The target is a bacterial protein annotated as a multidrug transporter.

Target sequence: MISERDWKLFRKRLPEWQERHMQALLDEYVAIIAGDGNPSTKFWKLEGRLKKDVRHVGVQAEMSRSRMDLNLLCLLREKAITTSDLDGFSDELKTYLADLQK

Starting minibinder sequence: STKETGLRNVKEVRRLVKKNRKSGGKRASAEVMRALSQLMLSLILKYDNLDDVLDAFFAVNKDPDAKPSDVEAVLDMLEKLLNAQ

The predicted pose of the binder on its target:
């Protein structure tokens, strides 16, 4: 039961969240490259992270109303957003998402 | 417990898949897909190691021709993960 207001806000916020998330991931990749270990160890660690991370909702652009709740939960799980990023969304949606954690 | 509730819900979705097959359905029914989605929604924030299950779930969820066996494959992956907790 996605309200029109929440959907419009999600469409406005998602690109901003995705850019922020991808910057955070890029920072982590720099740390892998610069870190300790053999070049082969770092190479395959980086490759493994990229293969995993490209699947994140915070990386893939999907403007889907029907999957908005799934996508919000995935963004929270991926730490692309926090609960404070939900400021401005309806209390109904925020309560729904919080209840799914319990 | 979350694990016990998750495994009980996997069993319930398996029951719905079996019902779907017995009625002759070649595609996963709307009832099965709703139940699978509700199960995944309940677990997304509770386990760090769901990535492969989530990929499989989204592939099934987005496929209009998803079969009951595709749902069972997701349930098999999820059950293995829950039992390993």
């Amino acid at each position: 039961m996605i309200s029109e207001r929440d959907w419009k806000l999600f469409r406005k916020r998602l690109p901003e969240w995705q850019e922020r998330h991808m910057q955070a991931l890029l920072d982590e990749y720099v740390a892998i490259i610069a870190g300790d270990g053999n070049p082969s160890t770092k190479f395959w660690k980086l490759e493994g992270r990229l293969k995993k991370d490209v699947r994140h909702v915070g990386v893939q652009a999907e403007m889907s109303r029907s999957r908005m709740d799934l996508n919000l939960l995935c963004l929270l799980r991926e730490k692309a957003i926090t609960t404070s990023d939900l400021d401005g969304f309806s209390d109904e949606l925020k309560t729904y998402l919080a209840d799914l954690q319990k | 417990s979350t694990k016990e509730t998750g495994l009980r819900n996997v069993k319930e979705v398996r029951r719905l898949v079996k019902k779907n097959r017995k009625s002759g359905g070649k595609r996963a029914s709307a009832e099965v897909m709703r139940a699978l989605s509700q199960l995944m929604l309940s677990l997304i924030l509770k386990y760090d190691n769901l990535d492969d299950v989530l990929d499989a779930f989204f592939a099934v969820n987005k496929d209009p021709d998803a079969k009951p066996s595709d749902v069972e494959a997701v349930l098999d992956m999820l059950e293995k993960l829950l039992n390993a907790q």

All structures and binding outcomes described here are computational predictions, and none has been measured.

## Variant 1: Asn49Ile

The binder's Asn49 sits in the loop between helices 2 and 3, where it only grazes target Arg77. With Asn49Ile, the design is likely a far poorer binder than the starting sequence, which remains the current lead. No reliable bound arrangement emerges. So slight a contact hardly explains the loss, but asparagine may support a turn that a branched, hydrophobic residue adopts poorly.

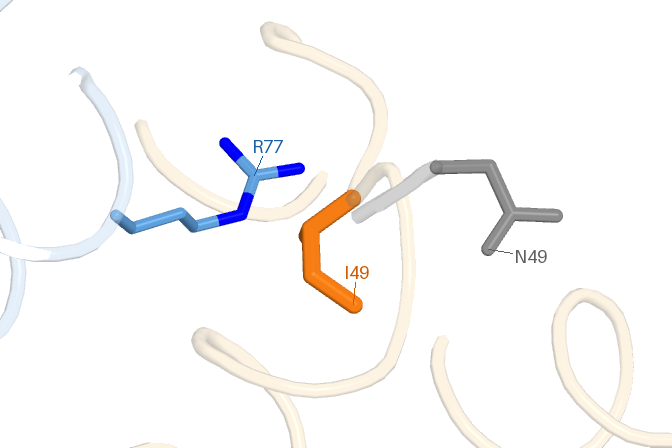
Asn49Ile beside target Arg77, with the old side chain in gray, the new one in orange and the target in blue. Dashes in these pictures mark polar contacts in a single prediction; the discussion ignores those that don't recur across predictions.

## Variant 2: Ile44Val and Leu54Phe

Ile44, on binder helix 2, rests against target Leu73, Cys74 and Arg77 and makes a backbone hydrogen bond to that arginine. Leu54, on helix 3, also leans on Arg77. Carrying Ile44Val and Leu54Phe, the binder is predicted to bind far worse than the current lead. Its placement on the target becomes uncertain. Valine may underfill one site or phenylalanine may crowd the other, and the two effects cannot be separated.

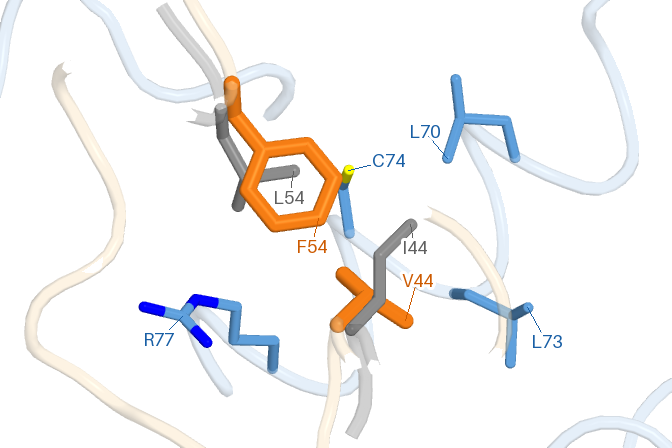
Ile44Val and Leu54Phe with target Leu70, Leu73, Cys74 and Arg77.

## Variant 3: Ile44Met and Asn49Leu

Ile44Met puts a flexible chain where isoleucine meets target Leu73, Cys74 and Arg77, while Asn49Leu makes the loop position near Arg77 hydrophobic. Their computed effect is to reduce binding sharply. There is no dependable complex from which to read contacts. The result resembles that of Asn49Ile, so the loop replacement could be enough to explain it, though methionine may contribute.

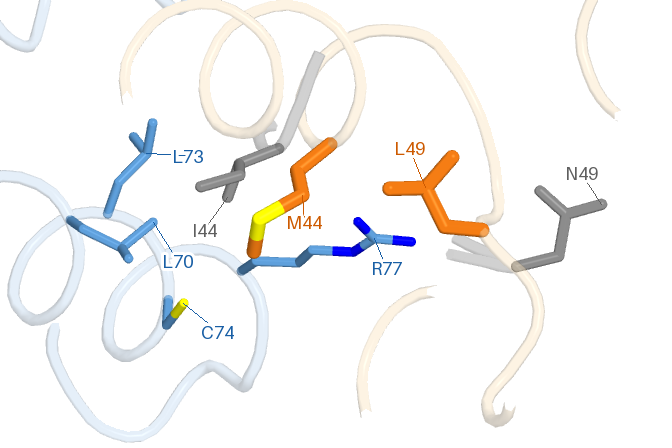
Ile44Met and Asn49Leu with target Leu70, Leu73, Cys74 and Arg77.

## Variant 4: Leu50Tyr and Phe58Arg

Both replacements fall on binder helix 3, where Leu50 touches target Arg77 and Phe58 lies against target Arg67, Leu70 and Cys74. Predicted binding under Leu50Tyr and Phe58Arg is impaired, and the binder finds no well-defined position. Arginine would bring positive charge to a partly hydrophobic patch beside Arg67, a plausible penalty, but the bulkier tyrosine could also be responsible.

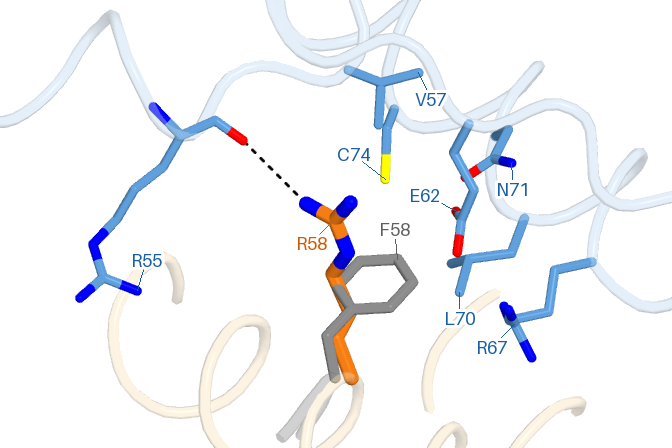
Phe58Arg among target residues including Glu62, Arg67, Leu70 and Cys74.

## Variant 5: Leu50Phe

Leu50Phe exchanges the binder leucine resting on target Arg77 for an aromatic ring. This is likely a poorer binder than the current lead, with no trustworthy bound structure. Taken with the tyrosine variant, it suggests that the start of helix 3 accommodates leucine more easily than a broad, rigid ring.

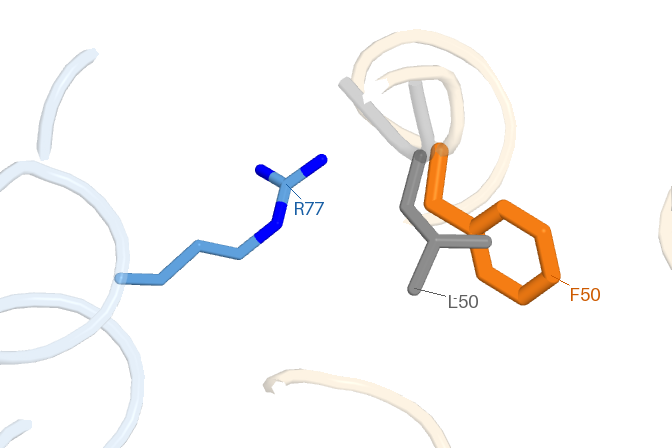
Leu50Phe next to target Arg77.

## Variant 6: Leu54Asp

The binder's Leu54 offers a nonpolar surface to target Arg77, and Leu54Asp substitutes a short acidic group. With this replacement, the design is expected to bind far worse than the current lead. No convincing complex forms, despite the opposite charges. Losing hydrophobic packing may be the cause, and aspartate is also a poor helix former.

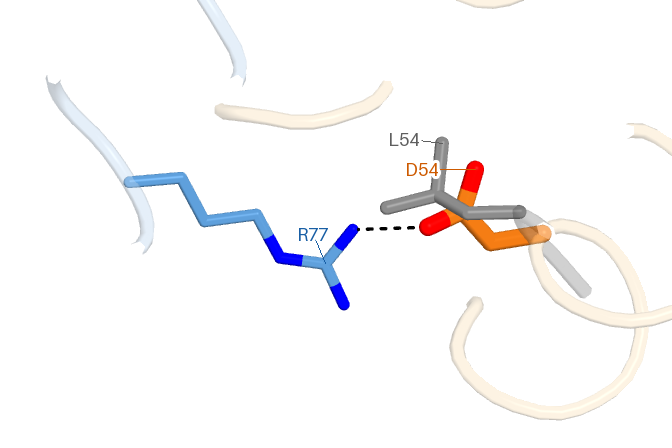
Leu54Asp next to target Arg77.

## Variant 7: Tyr47Val

Tyr47, in the binder's loop, meets target Arg77 through a backbone hydrogen bond. What Tyr47Val does, in the prediction, is boost binding greatly, and this variant becomes the current lead.

Valine keeps the backbone bond, while Arg77 loses its hydrogen bond with binder Asp48, its salt bridge with Asp51 and its packing with Leu54. The contacts therefore do not explain the gain. The smaller side chain may let the loop settle into a more suitable shape.

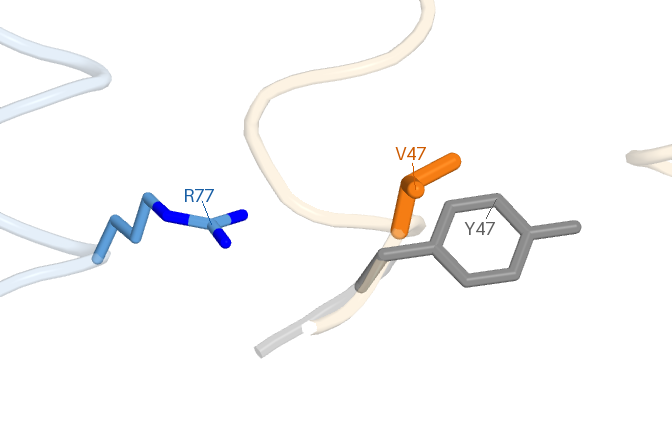
Tyr47Val alongside target Arg77.

## Variant 8: Ile44Gly

On the lead that now carries Val47, Ile44Gly removes the side chain that covers target Leu73, Cys74 and Arg77. Modelled binding is severely impaired.

The backbone hydrogen bond survives, but the packing at this position disappears. Binder Asp51 and Leu54 regain contact with Arg77, and Asp52 loses its salt bridge to target Arg55. The isoleucine side chain appears to be an anchor, although glycine may also loosen helix 2.

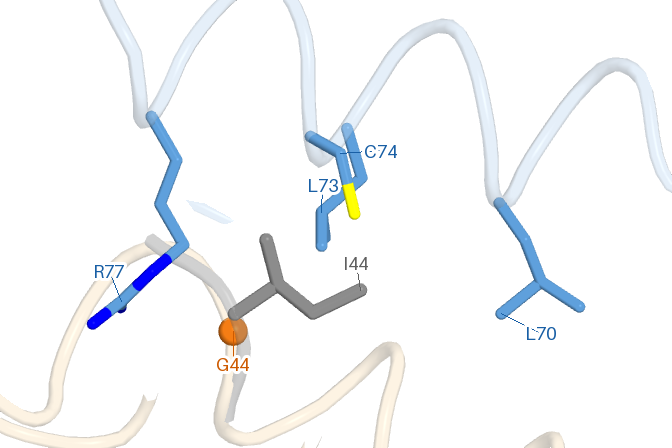
Ile44Gly facing target Leu70, Leu73, Cys74 and Arg77.

## Variant 9: Leu45Ile and Asn49Trp

In the binder's loop, Leu45 nestles among target Leu73, Leu76, Arg77 and Gln101, whereas Asn49 just brushes Arg77. Leu45Ile with Asn49Trp likely gives a weaker binder than the current lead.

Ile45 no longer reaches Leu73, and Trp49 remains marginal to the interface. Binder Asp48, Asp51 and Leu54 re-engage Arg77, but Leu50 leaves it and Lys46 stops packing against target Gln101. Either a poorer hydrophobic fit at 45 or a disturbed turn at 49 could account for the decline.

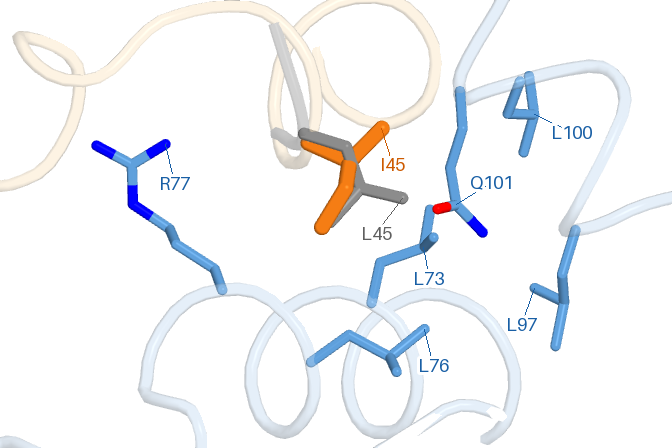
Leu45Ile among target Leu73, Leu76, Arg77, Leu97, Leu100 and Gln101.

## Variant 10: Leu50Glu

Leu50Glu places a negative charge where the binder's leucine lies against target Arg77. Carrying it, the binder is predicted to bind much worse than the current lead, and it cannot be placed reliably. Since aromatic residues also fare poorly here, the position seems to need both the shape and the nonpolar character of leucine.

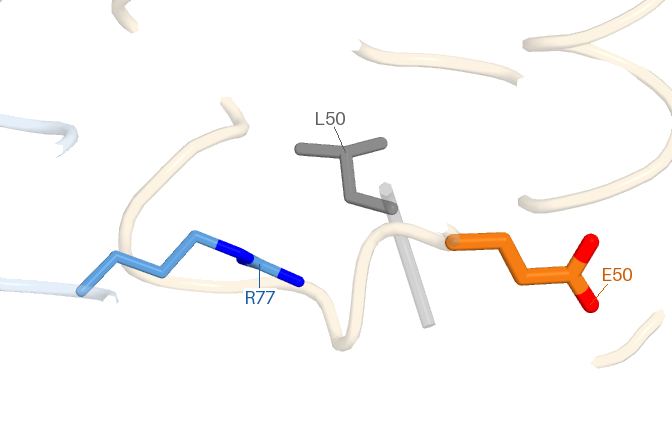
Leu50Glu near target Arg77, with the variant superimposed on the earlier design's pose.

## Variant 11: Leu41Gly and Asn61Glu

Leu41, on binder helix 2, contacts target Asp69, Leu70 and Leu73, and Asn61, on helix 3, hydrogen bonds to target Arg67. The expected effect of Leu41Gly with Asn61Glu is to reduce binding.

Gly41 makes only glancing contact, while Glu61 forms a salt bridge with Arg67. Packing is also lost between binder Phe58 and target Leu70, and between binder Lys46 and target Gln101. The missing leucine probably outweighs any benefit from the charge pair, though neither replacement is tested alone.

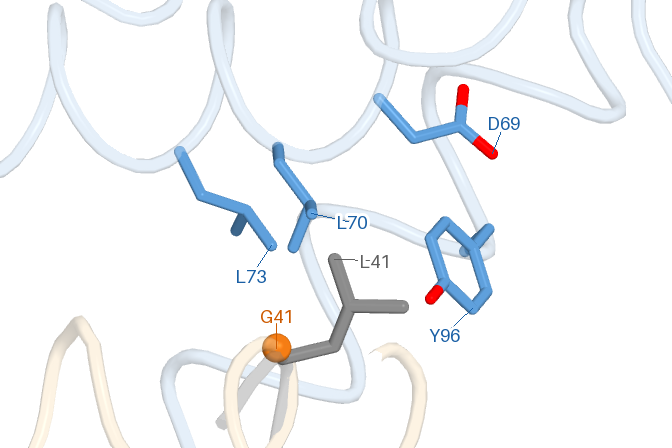
Leu41Gly with target Asp69, Leu70, Leu73 and Tyr96.

## Variant 12: Ile44Trp

Ile44Trp introduces a large double ring where the binder meets target Leu73, Cys74 and Arg77. Computed binding is heavily impaired, and no credible bound arrangement remains. Tryptophan is probably too large for the site. Together with the glycine result, this points to a close requirement for size and shape, which also fits the paired valine and methionine variants.

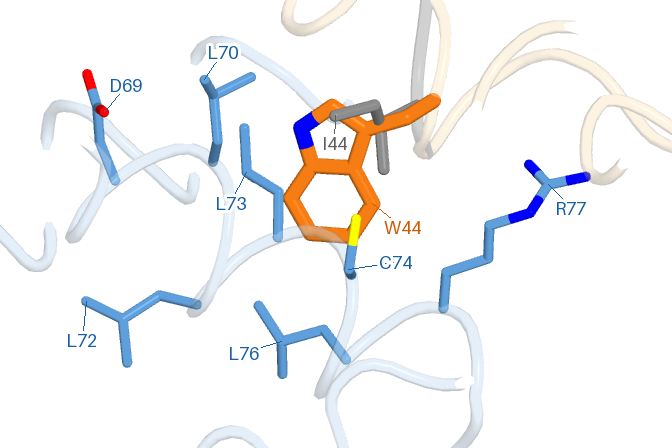
Ile44Trp overlaid on the earlier design's pose, among target residues including Leu70, Leu73, Cys74 and Arg77.

## Variant 13: Asn49Val

Asn49Val puts a small, branched side chain at the binder loop position that skims target Arg77. The result is likely a much poorer binder than the current lead.

Val49 gains a backbone hydrogen bond to Arg77, and the salt bridge from binder Asp51 returns. However, the arginine loses its backbone bonds with Ile44 and Val47 and its packing with Leu50. This rearrangement suggests that Asn49 helps organize the loop, in keeping with every hydrophobic replacement tried there.

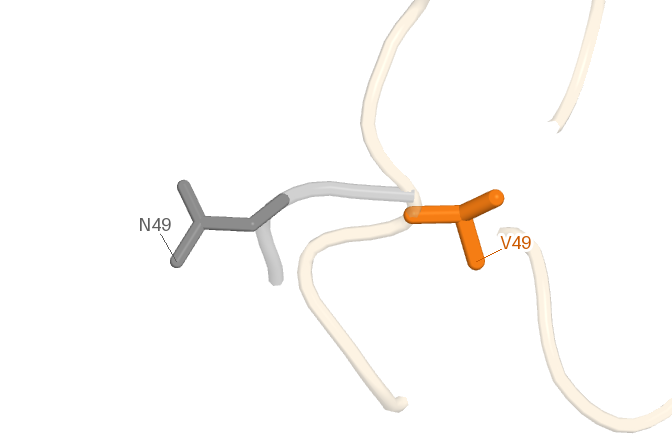
Asn49Val, with the old binder superimposed on the new pose and no target residue near enough to draw.

## Variant 14: Phe57Leu

Phe57, on binder helix 3, presses against target Leu70. With the smaller side chain of Phe57Leu, the design is expected to bind worse than the current lead.

Leu57 still touches Leu70, and binder Ile44 now reaches it too, but the hydrogen bond from binder Asn61 to target Arg67 is gone. The ring's bulk may help hold this part of the helix in position.

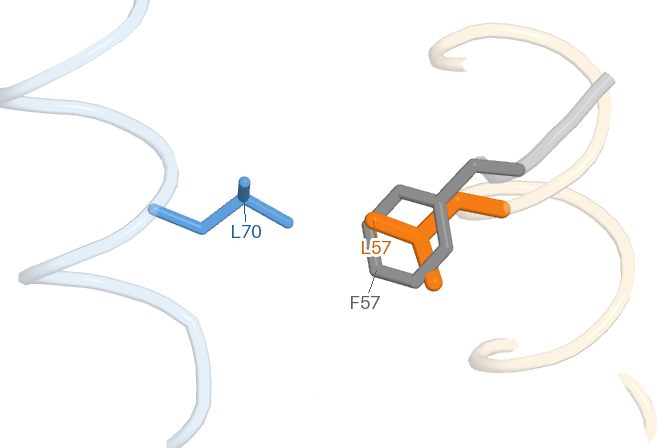
Phe57Leu against target Leu70.

## Variant 15: Asp48Glu and Asp55Trp

Asp48Glu lengthens a binder loop residue that now has little contact with target Arg77. Asp55Trp replaces a helix 3 residue lying against target Arg55. Predicted binding under the pair is improved, and both replacements join Val47 in the current lead.

Glu48 stays peripheral, Trp55 packs against Arg55, and binder Asp51 recovers its salt bridge to Arg77. Tryptophan's broad face is generally a good partner for arginine and may explain the gain, but an indirect contribution from Glu48 is also possible.

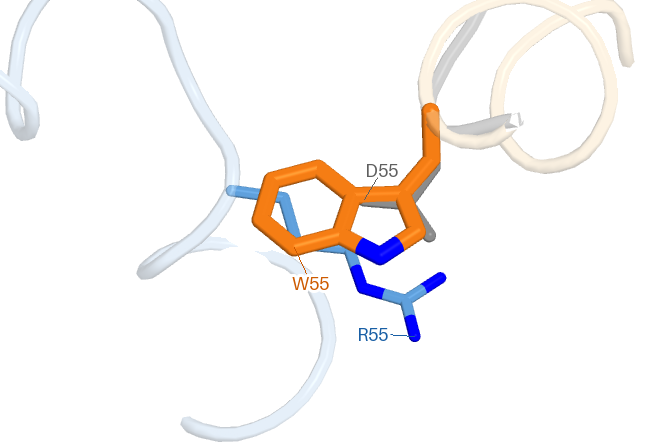
Asp55Trp beside target Arg55.

## Variant 16: Lys62Leu

Lys62, on binder helix 3, forms a salt bridge with target Glu62 and lies along target Arg67. The modelled effect of Lys62Leu is a steep drop in binding from the current lead.

Leucine maintains the Arg67 contact but cannot pair with the glutamate, and binder Phe58 also parts from Arg67. The charge pair probably secures this end of the interface.

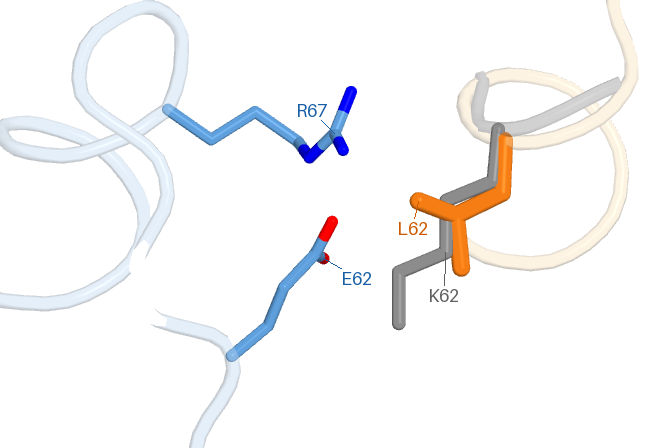
Lys62Leu with target Glu62 and Arg67.

## Variant 17: Trp55Tyr and Phe57Gly

Trp55Tyr changes the binder ring resting on target Arg55, and Phe57Gly removes the one against target Leu70. Binding under these replacements is predicted to be greatly impaired.

Tyr55 retains Arg55, adds packing with target His56 and hydrogen bonds to target Glu78. Gly57 has no consistent contact, and binder Asn61 loses its bond to target Arg67, as it does with Phe57Leu. That parallel makes glycine the likelier cause, while the effect of tyrosine alone remains unknown.

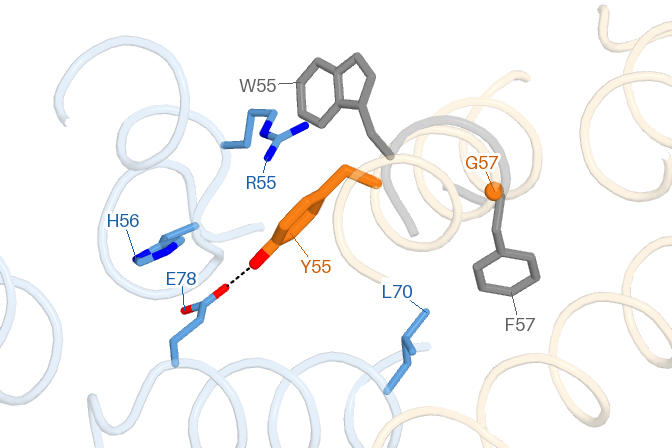
Trp55Tyr and Phe57Gly with target Arg55, His56, Leu70 and Glu78.

## The best design and what the target favors

Variant 15 ranks best overall, carrying Tyr47Val, Asp48Glu and Asp55Trp. It is predicted to bind far better than the starting design, and its interface is modelled with confidence.

Final sequence: STKETGLRNVKEVRRLVKKNRKSGGKRASAEVMRALSQLMLSLILKVENLDDVLWAFFAVNKDPDAKPSDVEAVLDMLEKLLNAQ

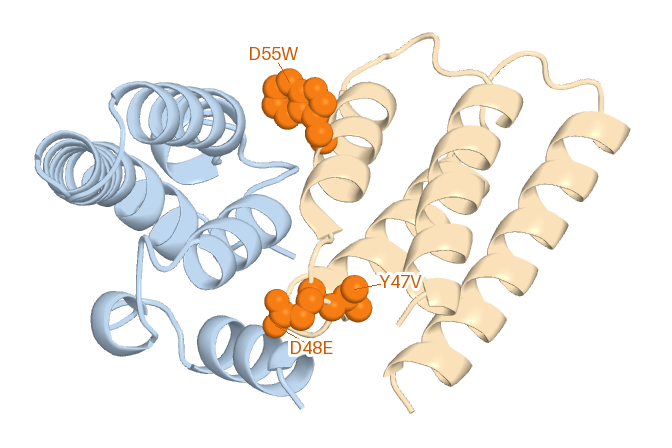
The whole final complex, with the target in pale blue, the binder in pale orange and the side chains from Tyr47Val, Asp48Glu and Asp55Trp as orange spheres.

The predictions favor closely fitted hydrophobic side chains over the target helix bearing Leu70, Leu73, Cys74 and Leu76. The binder supplies Leu41, Ile44, Leu45, Phe57 and Phe58. The evidence is clearest for isoleucine at 44 and phenylalanine at 57, since the others are changed only in pairs.

Around target Arg77, they favor backbone hydrogen bonds from binder positions 44 and 47, with valine rather than tyrosine at 47, asparagine at 49, and leucine at 50 and 54. In the best design, binder Asp51 pairs with that arginine and Leu54 rests on target Cys74. Farther along helix 3, the preferred arrangement has Asp52 and Trp55 at target Arg55, Asn61 bonded to target Arg67, and a positive Lys62 opposite target Glu62. The support for Trp55 comes only in combination with Glu48.

The computed outcomes argue against glycine at the hydrophobic anchors, a bulky ring at binder position 44 or 50, hydrophobic residues at 49, and loss of the charge at 62. They also disfavor acidic residues at 50 and 54, where nonpolar packing appears to matter more than a charge complementary to the nearby arginine.